The target is a four helix bundle protein, and the binder is a nanobody. The site lies mainly along the target's C-terminal helix, where hydrophobic side chains sit among polar and charged ones, with further residues near the N-terminus and on another helix.

Target sequence: MSKYKYDIENRLINFSVNVILVSGNLNGSFASQHLAKQLIRSTTSAALNYGEAQSAESPRDFLHKMRLCLKELRESLVNLKIQKGAELIENFKKLDELLEENNQLIAIFVTSIRTSEQKNK

Starting nanobody: EVQLVESGGGLVKPGGSLRLSCAASGFTVKTYTMAWFRQAPGKEREFVSAIFRGGLTYYVDSVKGRFTISRDNAKNSLYLQMNSLRAEDTAVYYCAAGPQVDEDLNDMDYWGQGTLVTVSS

In silico complex, binder last:
Amino acid sequence: MSKYKYDIENRLINFSVNVILVSGNLNGSFASQHLAKQLIRSTTSAALNYGEAQSAESPRDFLHKMRLCLKELRESLVNLKIQKGAELIENFKKLDELLEENNQLIAIFVTSIRTSEQKNK
Amino acid sequence: EVQLVESGGGLVKPGGSLRLSCAASGFTVKTYTMAWFRQAPGKEREFVSAIFRGGLTYYVDSVKGRFTISRDNAKNSLYLQMNSLRAEDTAVYYCAAGPQVDEDLNDMDYWGQGTLVTVSS
Repeated sequence: MSKYKYDIENRLINFSVNVILVSGNLNGSFASQHLAKQLIRSTTSAALNYGEAQSAESPRDFLHKMRLCLKELRESLVNLKIQKGAELIENFKKLDELLEENNQLIAIFVTSIRTSEQKNK
Repeated sequence: EVQLVESGGGLVKPGGSLRLSCAASGFTVKTYTMAWFRQAPGKEREFVSAIFRGGLTYYVDSVKGRFTISRDNAKNSLYLQMNSLRAEDTAVYYCAAGPQVDEDLNDMDYWGQGTLVTVSS
């Protein structure tokens, strides 16, 4: 558990896992199923794009992959907010923890992209 | 009346160590995201490290393994232990804080006045 706190790849994997675990069909509605599928896609895509960024062939390729991660994390944040507002996830504490982790990951990616852009000036 | 006061800067030889402190008042460091930034002469301020309110940390790649961010809730203080210092680490170091993680860590609510670190032979 503690090693996942300091490794971005592991945080993205753990975030994806926790999204999967909370994305049960609380009421089985079309909205619940639709948003859960999209959320899982977005969070797993962020993790996969970050994995590819670690093997980037150039600074430009790295930034491209990092921006894809950020895009997916922003999509997952909106999805989680919609699910919260529509009360689709029963475990409120876990949902709030996911929202906070999503925000932290977005901040990390925004900051990392800015840092890489500063180095390439 | 939030205040952040940095201390511990100074002149150090390459390979040396310094510990920066940031005394906080007007809020509890445990419940805030806290960060260090630095600004070298003639350059834009850049992110160095953060500790999120849940205790997870993040470091820019250039300082990983050399710098350690921490906080002491009893003293209401943030620290940056800087080891294996290099000439490129010369900068004014700023403590920053926010009650929530905004999308960009550069958008912190509160900032200190800075403490100068000079790494020179």

Nothing here is measured in a lab: every structure and outcome is a computed prediction. Numbering is sequential along each chain and follows no antibody scheme. Each variant is built on and compared with the reference, the best design so far, which is initially the starting nanobody.

## Variant 1: D102P

Is binding lost with D102P in CDR3?

Result: Yes, predicted binding declines sharply. The binder's Asp102 only grazes target Ala107, yet with proline the nanobody cannot be placed reliably on the target. So small a contact hardly explains this; proline may restrict the backbone in a way this version of the loop cannot accommodate.

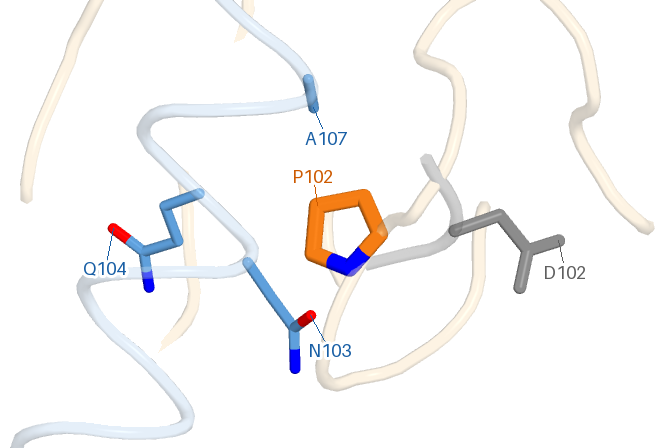
D102P overlaid on the reference pose, with the old side chain gray, the new one orange, and target Asn103, Gln104 and Ala107 blue. Only one of the repeated predictions is pictured each time, with dashes for its possible hydrogen bonds; a bond that most other predictions lack is treated as absent in the text.

## Variant 2: E103F and N106W

Do E103F and N106W in CDR3 favour binding or disfavour it?

Result: They strongly disfavour it in the prediction. In the reference, Glu103 forms a salt bridge with target Arg74 and lies against target Ile106 and Val110, while the binder's Asn106 rests on target Arg114. The variant has no dependable pose. Two bulky rings may be hard to fit, but neither can be blamed alone.

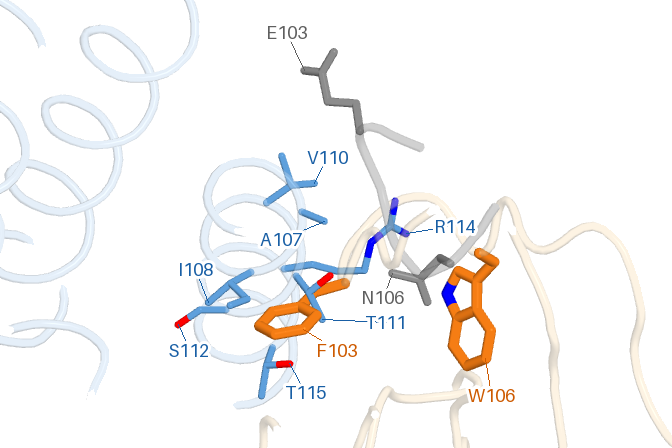
E103F and N106W overlaid on the reference pose, near target Val110, Thr111 and Arg114.

## Variant 3: G54N and L56N

Would G54N and L56N in CDR2 hurt how this binder sticks to the target?

Result: No, they are predicted to help greatly. The binder's Gly54 has no lasting contact, and its Leu56 leans on target Arg11. Both new asparagines hydrogen-bond to target Gln104, and Asn56 keeps the arginine contact. Amides both donate and accept hydrogen bonds, which probably suits a glutamine partner. This variant becomes the reference.

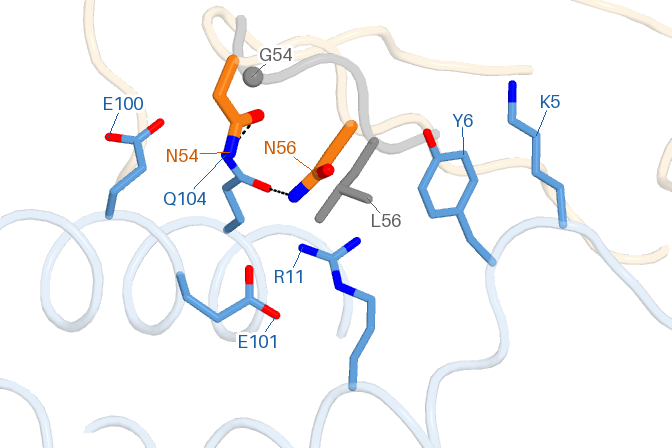
G54N and L56N with target Arg11, Glu101 and Gln104.

## Variant 4: G98A and D102A

Is binding lost with G98A and D102A in CDR3?

Result: No, predicted binding improves. Binder position 98 has no steady contact before or after, and position 102 goes from none to a light touch on target Ala107. Contacts thus explain little; replacing glycine may steady the loop, or shedding a charge may help. Both substitutions join the reference.

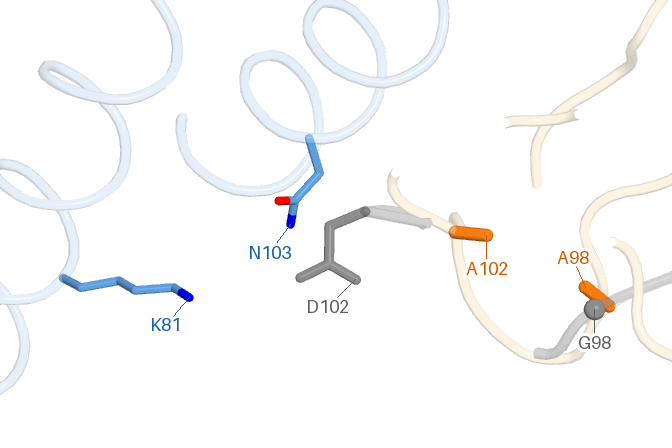
G98A and D102A with target Lys81 and Asn103.

## Variant 5: T57D and Y58I

Do T57D and Y58I in CDR2 favour binding or disfavour it?

Result: They disfavour it, as modelled. The binder's Tyr58 lies against target Ile8 and Ile108 and hydrogen-bonds to target Ser112. Isoleucine, shorter and without a hydroxyl, keeps only the Ile108 contact. T57D also removes faint contacts with target Asp7 and Arg11, so either substitution could contribute.

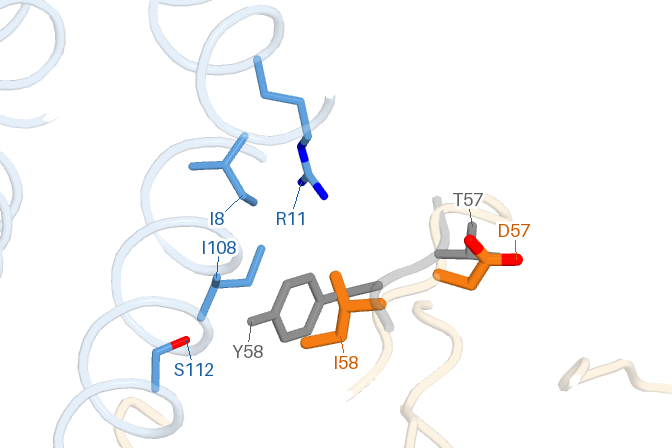
T57D and Y58I with target Ile8, Arg11, Ile108 and Ser112.

## Variant 6: Q100S and L105I

Would Q100S and L105I in CDR3 hurt the binder's hold on the target?

Result: Yes, they are predicted to hurt badly. The binder's Leu105 nestles against target Ala107 and Thr111, with a backbone hydrogen bond to the latter. Isoleucine retains only the packing against Thr111, and the binder's Asp104 loses contact with target Val110. Branching nearer the backbone may fit poorly here. Binder position 100 has no lasting contact either way.

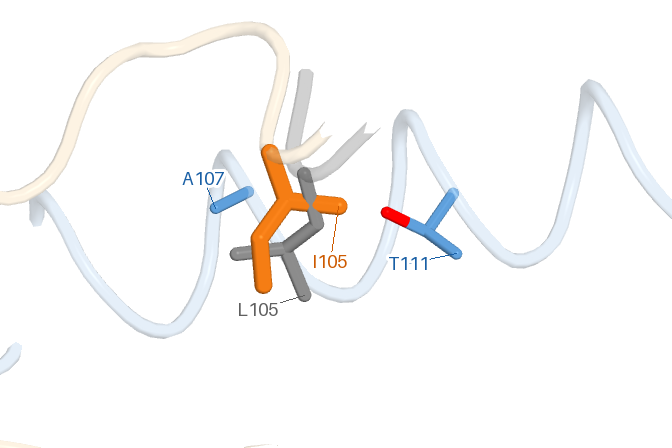
L105I with target Ala107 and Thr111.

## Variant 7: F52Y and A102F

Is binding lost with F52Y in CDR2 and A102F in CDR3?

Result: Yes, computed binding falls steeply. In the reference, Phe52 rests on target Gln104 and Ala102 brushes target Ala107. The variant yields no trustworthy pose. The added hydroxyl or the new ring might crowd the interface, but their effects cannot be separated.

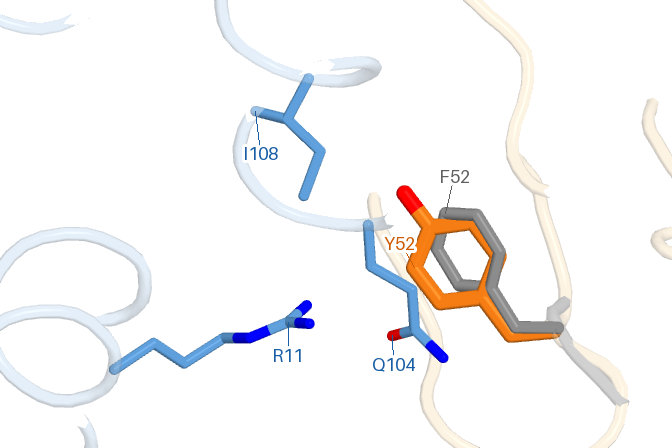
F52Y overlaid on the reference pose, near target Arg11, Gln104 and Ile108.

## Variant 8: L105I and N106F

Do L105I and N106F in CDR3 favour binding or disfavour it?

Result: They are predicted to disfavour it. The binder's Ile105 scarcely reaches target Thr111, giving up leucine's backbone hydrogen bond and its contact with target Ala107. Its Phe106 meets target Arg114, as asparagine does. The binder's Tyr58 gains contact with target Thr111, and its Glu103 replaces its Asp104 against target Val110. The looser fit at position 105 seems the likeliest cost.

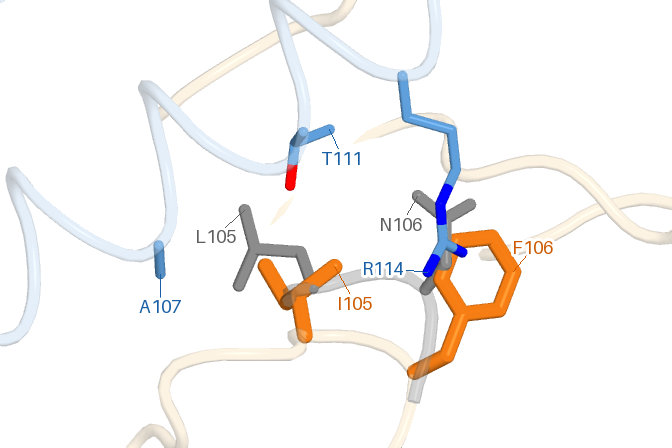
L105I and N106F with target Ala107, Thr111 and Arg114.

## Variant 9: V101I and E103H

Would V101I and E103H in CDR3 hurt how the binder sticks?

Result: No, no real effect is expected. Like valine, the binder's Ile101 sits against target Asn103 and Gln104. Its His103 trades the salt bridge with target Arg74 for glancing contacts with that residue and target Ile106, Ala107 and Val110, suggesting that the bridge is dispensable. The reference stays unchanged.

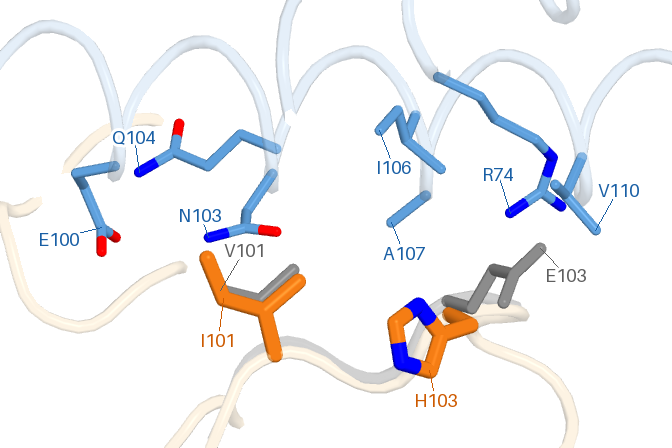
V101I and E103H with target Arg74, Asn103, Gln104 and Val110.

## Variant 10: V101T and A102M

Is binding lost with V101T and A102M in CDR3?

Result: No, it is preserved in the prediction. The binder's Thr101 keeps valine's contacts with target Asn103 and Gln104 and adds a hydrogen bond to target Glu100. Its Met102, like alanine, only skims target Ala107. Its Leu105 loses packing against target Thr111, perhaps offsetting the new bond. Neither substitution is kept.

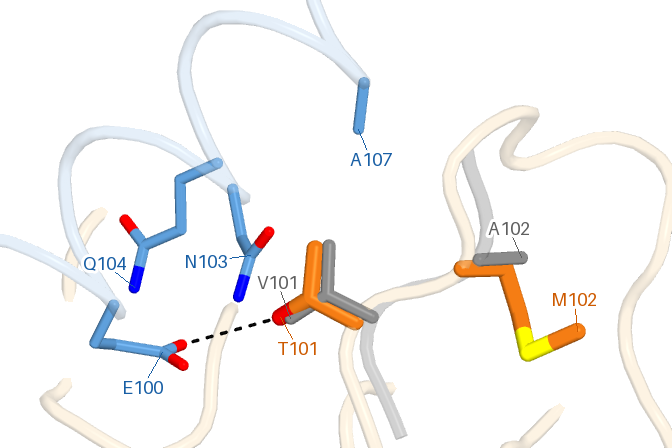
V101T and A102M with target Glu100, Asn103, Gln104 and Ala107.

## Variant 11: N54H and L105K

Do N54H in CDR2 and L105K in CDR3 favour binding or disfavour it?

Result: They heavily disfavour predicted binding, and no reliable pose emerges. The pair replaces both an asparagine bonded to target Gln104 and the leucine seated on target Ala107 and Thr111. Burying lysine's charge on that uncharged patch is plausibly costly, though histidine may contribute too.

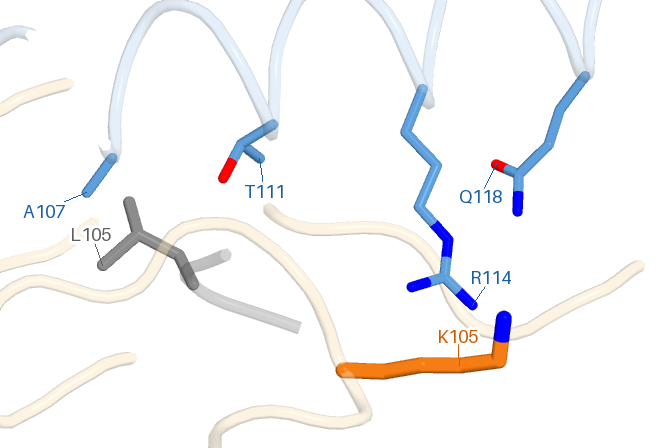
L105K overlaid on the reference pose, near target Ala107, Thr111 and Arg114.

## Variant 12: Y58L and L105I

Would Y58L in CDR2 and L105I in CDR3 hurt the binder's grip?

Result: Yes, they are predicted to hurt. The binder's Leu58 touches target Ala107 and Ile108 but lacks tyrosine's links to target Ile8 and Ser112. Its Ile105 keeps only target Ala107. The pose shifts: the binder's Glu103 gains contact with target Leu77 and a salt bridge to target Lys81, while hydrogen bonds to target Gln118 and Glu101 disappear, as does binder Val101's contact with target Gln104. The original pair may help hold the nanobody in register.

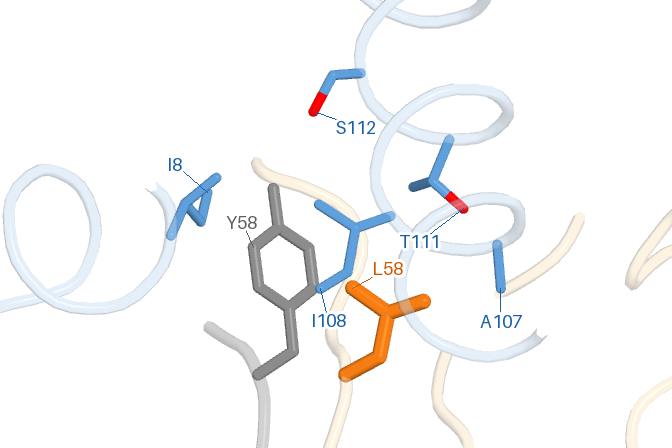
Y58L with target Ile8, Ala107, Ile108 and Ser112.

## Variant 13: L105Y and D107E

Is binding lost with L105Y and D107E in CDR3?

Result: Yes, modelled binding drops a long way. The binder's Tyr105 lies against target Arg114 instead of target Ala107 and Thr111, perhaps because the ring is too large for leucine's place. The backbone hydrogen bond goes, as does binder Asp104's contact with target Val110. D107E removes only a faint touch on target Arg114.

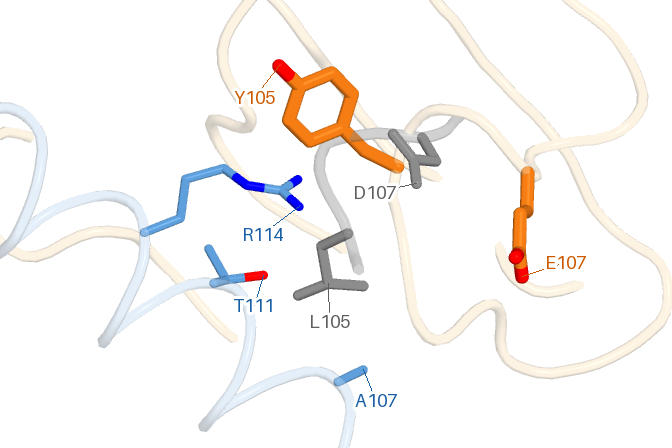
L105Y and D107E with target Ala107, Thr111 and Arg114.

## Variant 14: D104Y

Does D104Y in CDR3 favour binding or disfavour it?

Result: Neither, it seems from the prediction. The binder's Asp104 touches target Val110 and forms a salt bridge with target Arg114. Tyrosine gives up the bridge but spreads across target Val110, Thr111 and Arg114, so broader packing may repay the lost charge pair. The reference keeps aspartate.

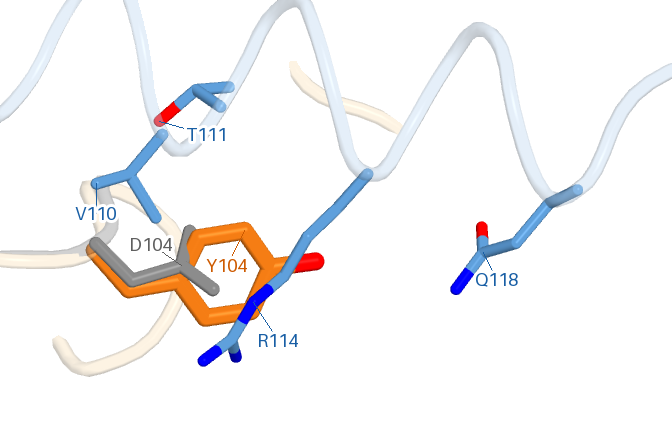
D104Y with target Val110, Thr111 and Arg114.

## Variant 15: N56W

Would N56W in CDR2 hurt how this binder sticks to the target?

Result: Yes, it is predicted to hurt severely. In the current reference, Asn56 hydrogen-bonds to target Glu101 and Gln104. Tryptophan makes neither bond and lies against target Lys5, Tyr6 and Arg11. This single substitution suggests that well-placed polar contacts are worth more here than a large aromatic surface.

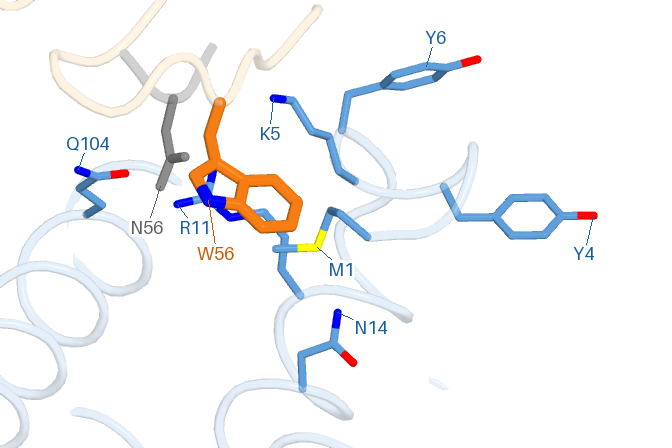
N56W with target Lys5, Tyr6, Arg11 and Gln104.

## Variant 16: E103G and N106F

Is binding lost with E103G and N106F in CDR3?

Result: No, computed binding is about the same. The binder's Gly103 cannot form the salt bridge to target Arg74 and only grazes target Ile106, Ala107 and Val110. Its Phe106 keeps the contact with target Arg114 and adds target Thr111. The bridge again looks dispensable, although the ring may compensate. Neither substitution is carried forward.

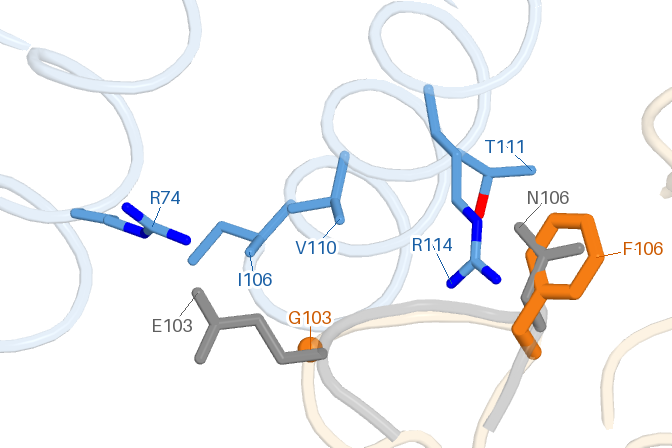
E103G and N106F with target Arg74, Val110, Thr111 and Arg114.

## Variant 17: A102P

Does A102P in CDR3 favour binding or disfavour it?

Result: It favours predicted binding and joins the reference. Alanine and proline both just brush target Ala107, so contacts do not explain the gain. Proline may hold the loop in a useful shape. The same residue fares very badly in variant 1, so its effect appears to depend on one or more of G54N, L56N and G98A.

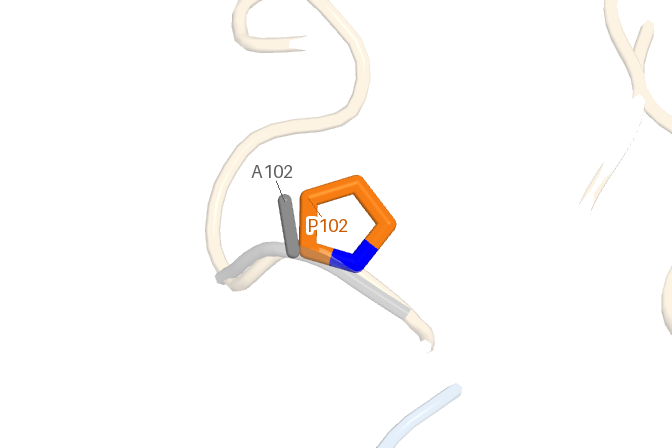
A102P, with no target residue close enough to be drawn.

## The resulting design

Variant 17 is the best overall. It carries G54N, L56N, G98A and D102P relative to the start, is predicted to bind far better, and has a confidently modelled interface.

Final nanobody: EVQLVESGGGLVKPGGSLRLSCAASGFTVKTYTMAWFRQAPGKEREFVSAIFRNGNTYYVDSVKGRFTISRDNAKNSLYLQMNSLRAEDTAVYYCAAAPQVPEDLNDMDYWGQGTLVTVSS

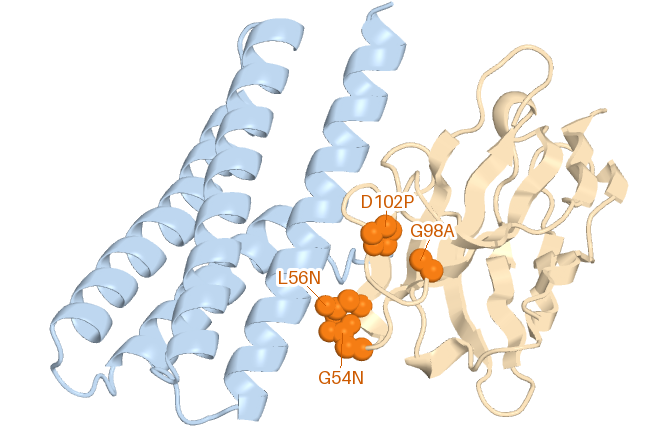
The whole final complex, with the target pale blue, the binder pale orange and side chains that differ from the start as orange spheres.

## What does this target want from a binder?

In CDR2, the predictions favour small amides at 54 and 56, both bonding to target Gln104 and the latter also to target Glu101. They also favour tyrosine at 58, spanning target Ile8 and Ile108 and bonding to target Ser112. In CDR3, they favour leucine at 105 against target Ala107 and Thr111: every variant replacing it fares worse, though each carries a second substitution. The binder's Glu44, Phe47, Arg53 and Lys64 also make contacts but are untested.

There is more latitude at binder positions 101, 103, 104 and 106, and either CDR3 salt bridge can be traded away with little predicted change. Proline at 102 is favoured in the design carrying Asn54, Asn56 and Ala98, but not in the starting one.

The predictions argue against tryptophan at binder position 56, aliphatic replacements at 58, and isoleucine, lysine or tyrosine at 105. They also disfavour the aromatic pairs E103F with N106W and F52Y with A102F.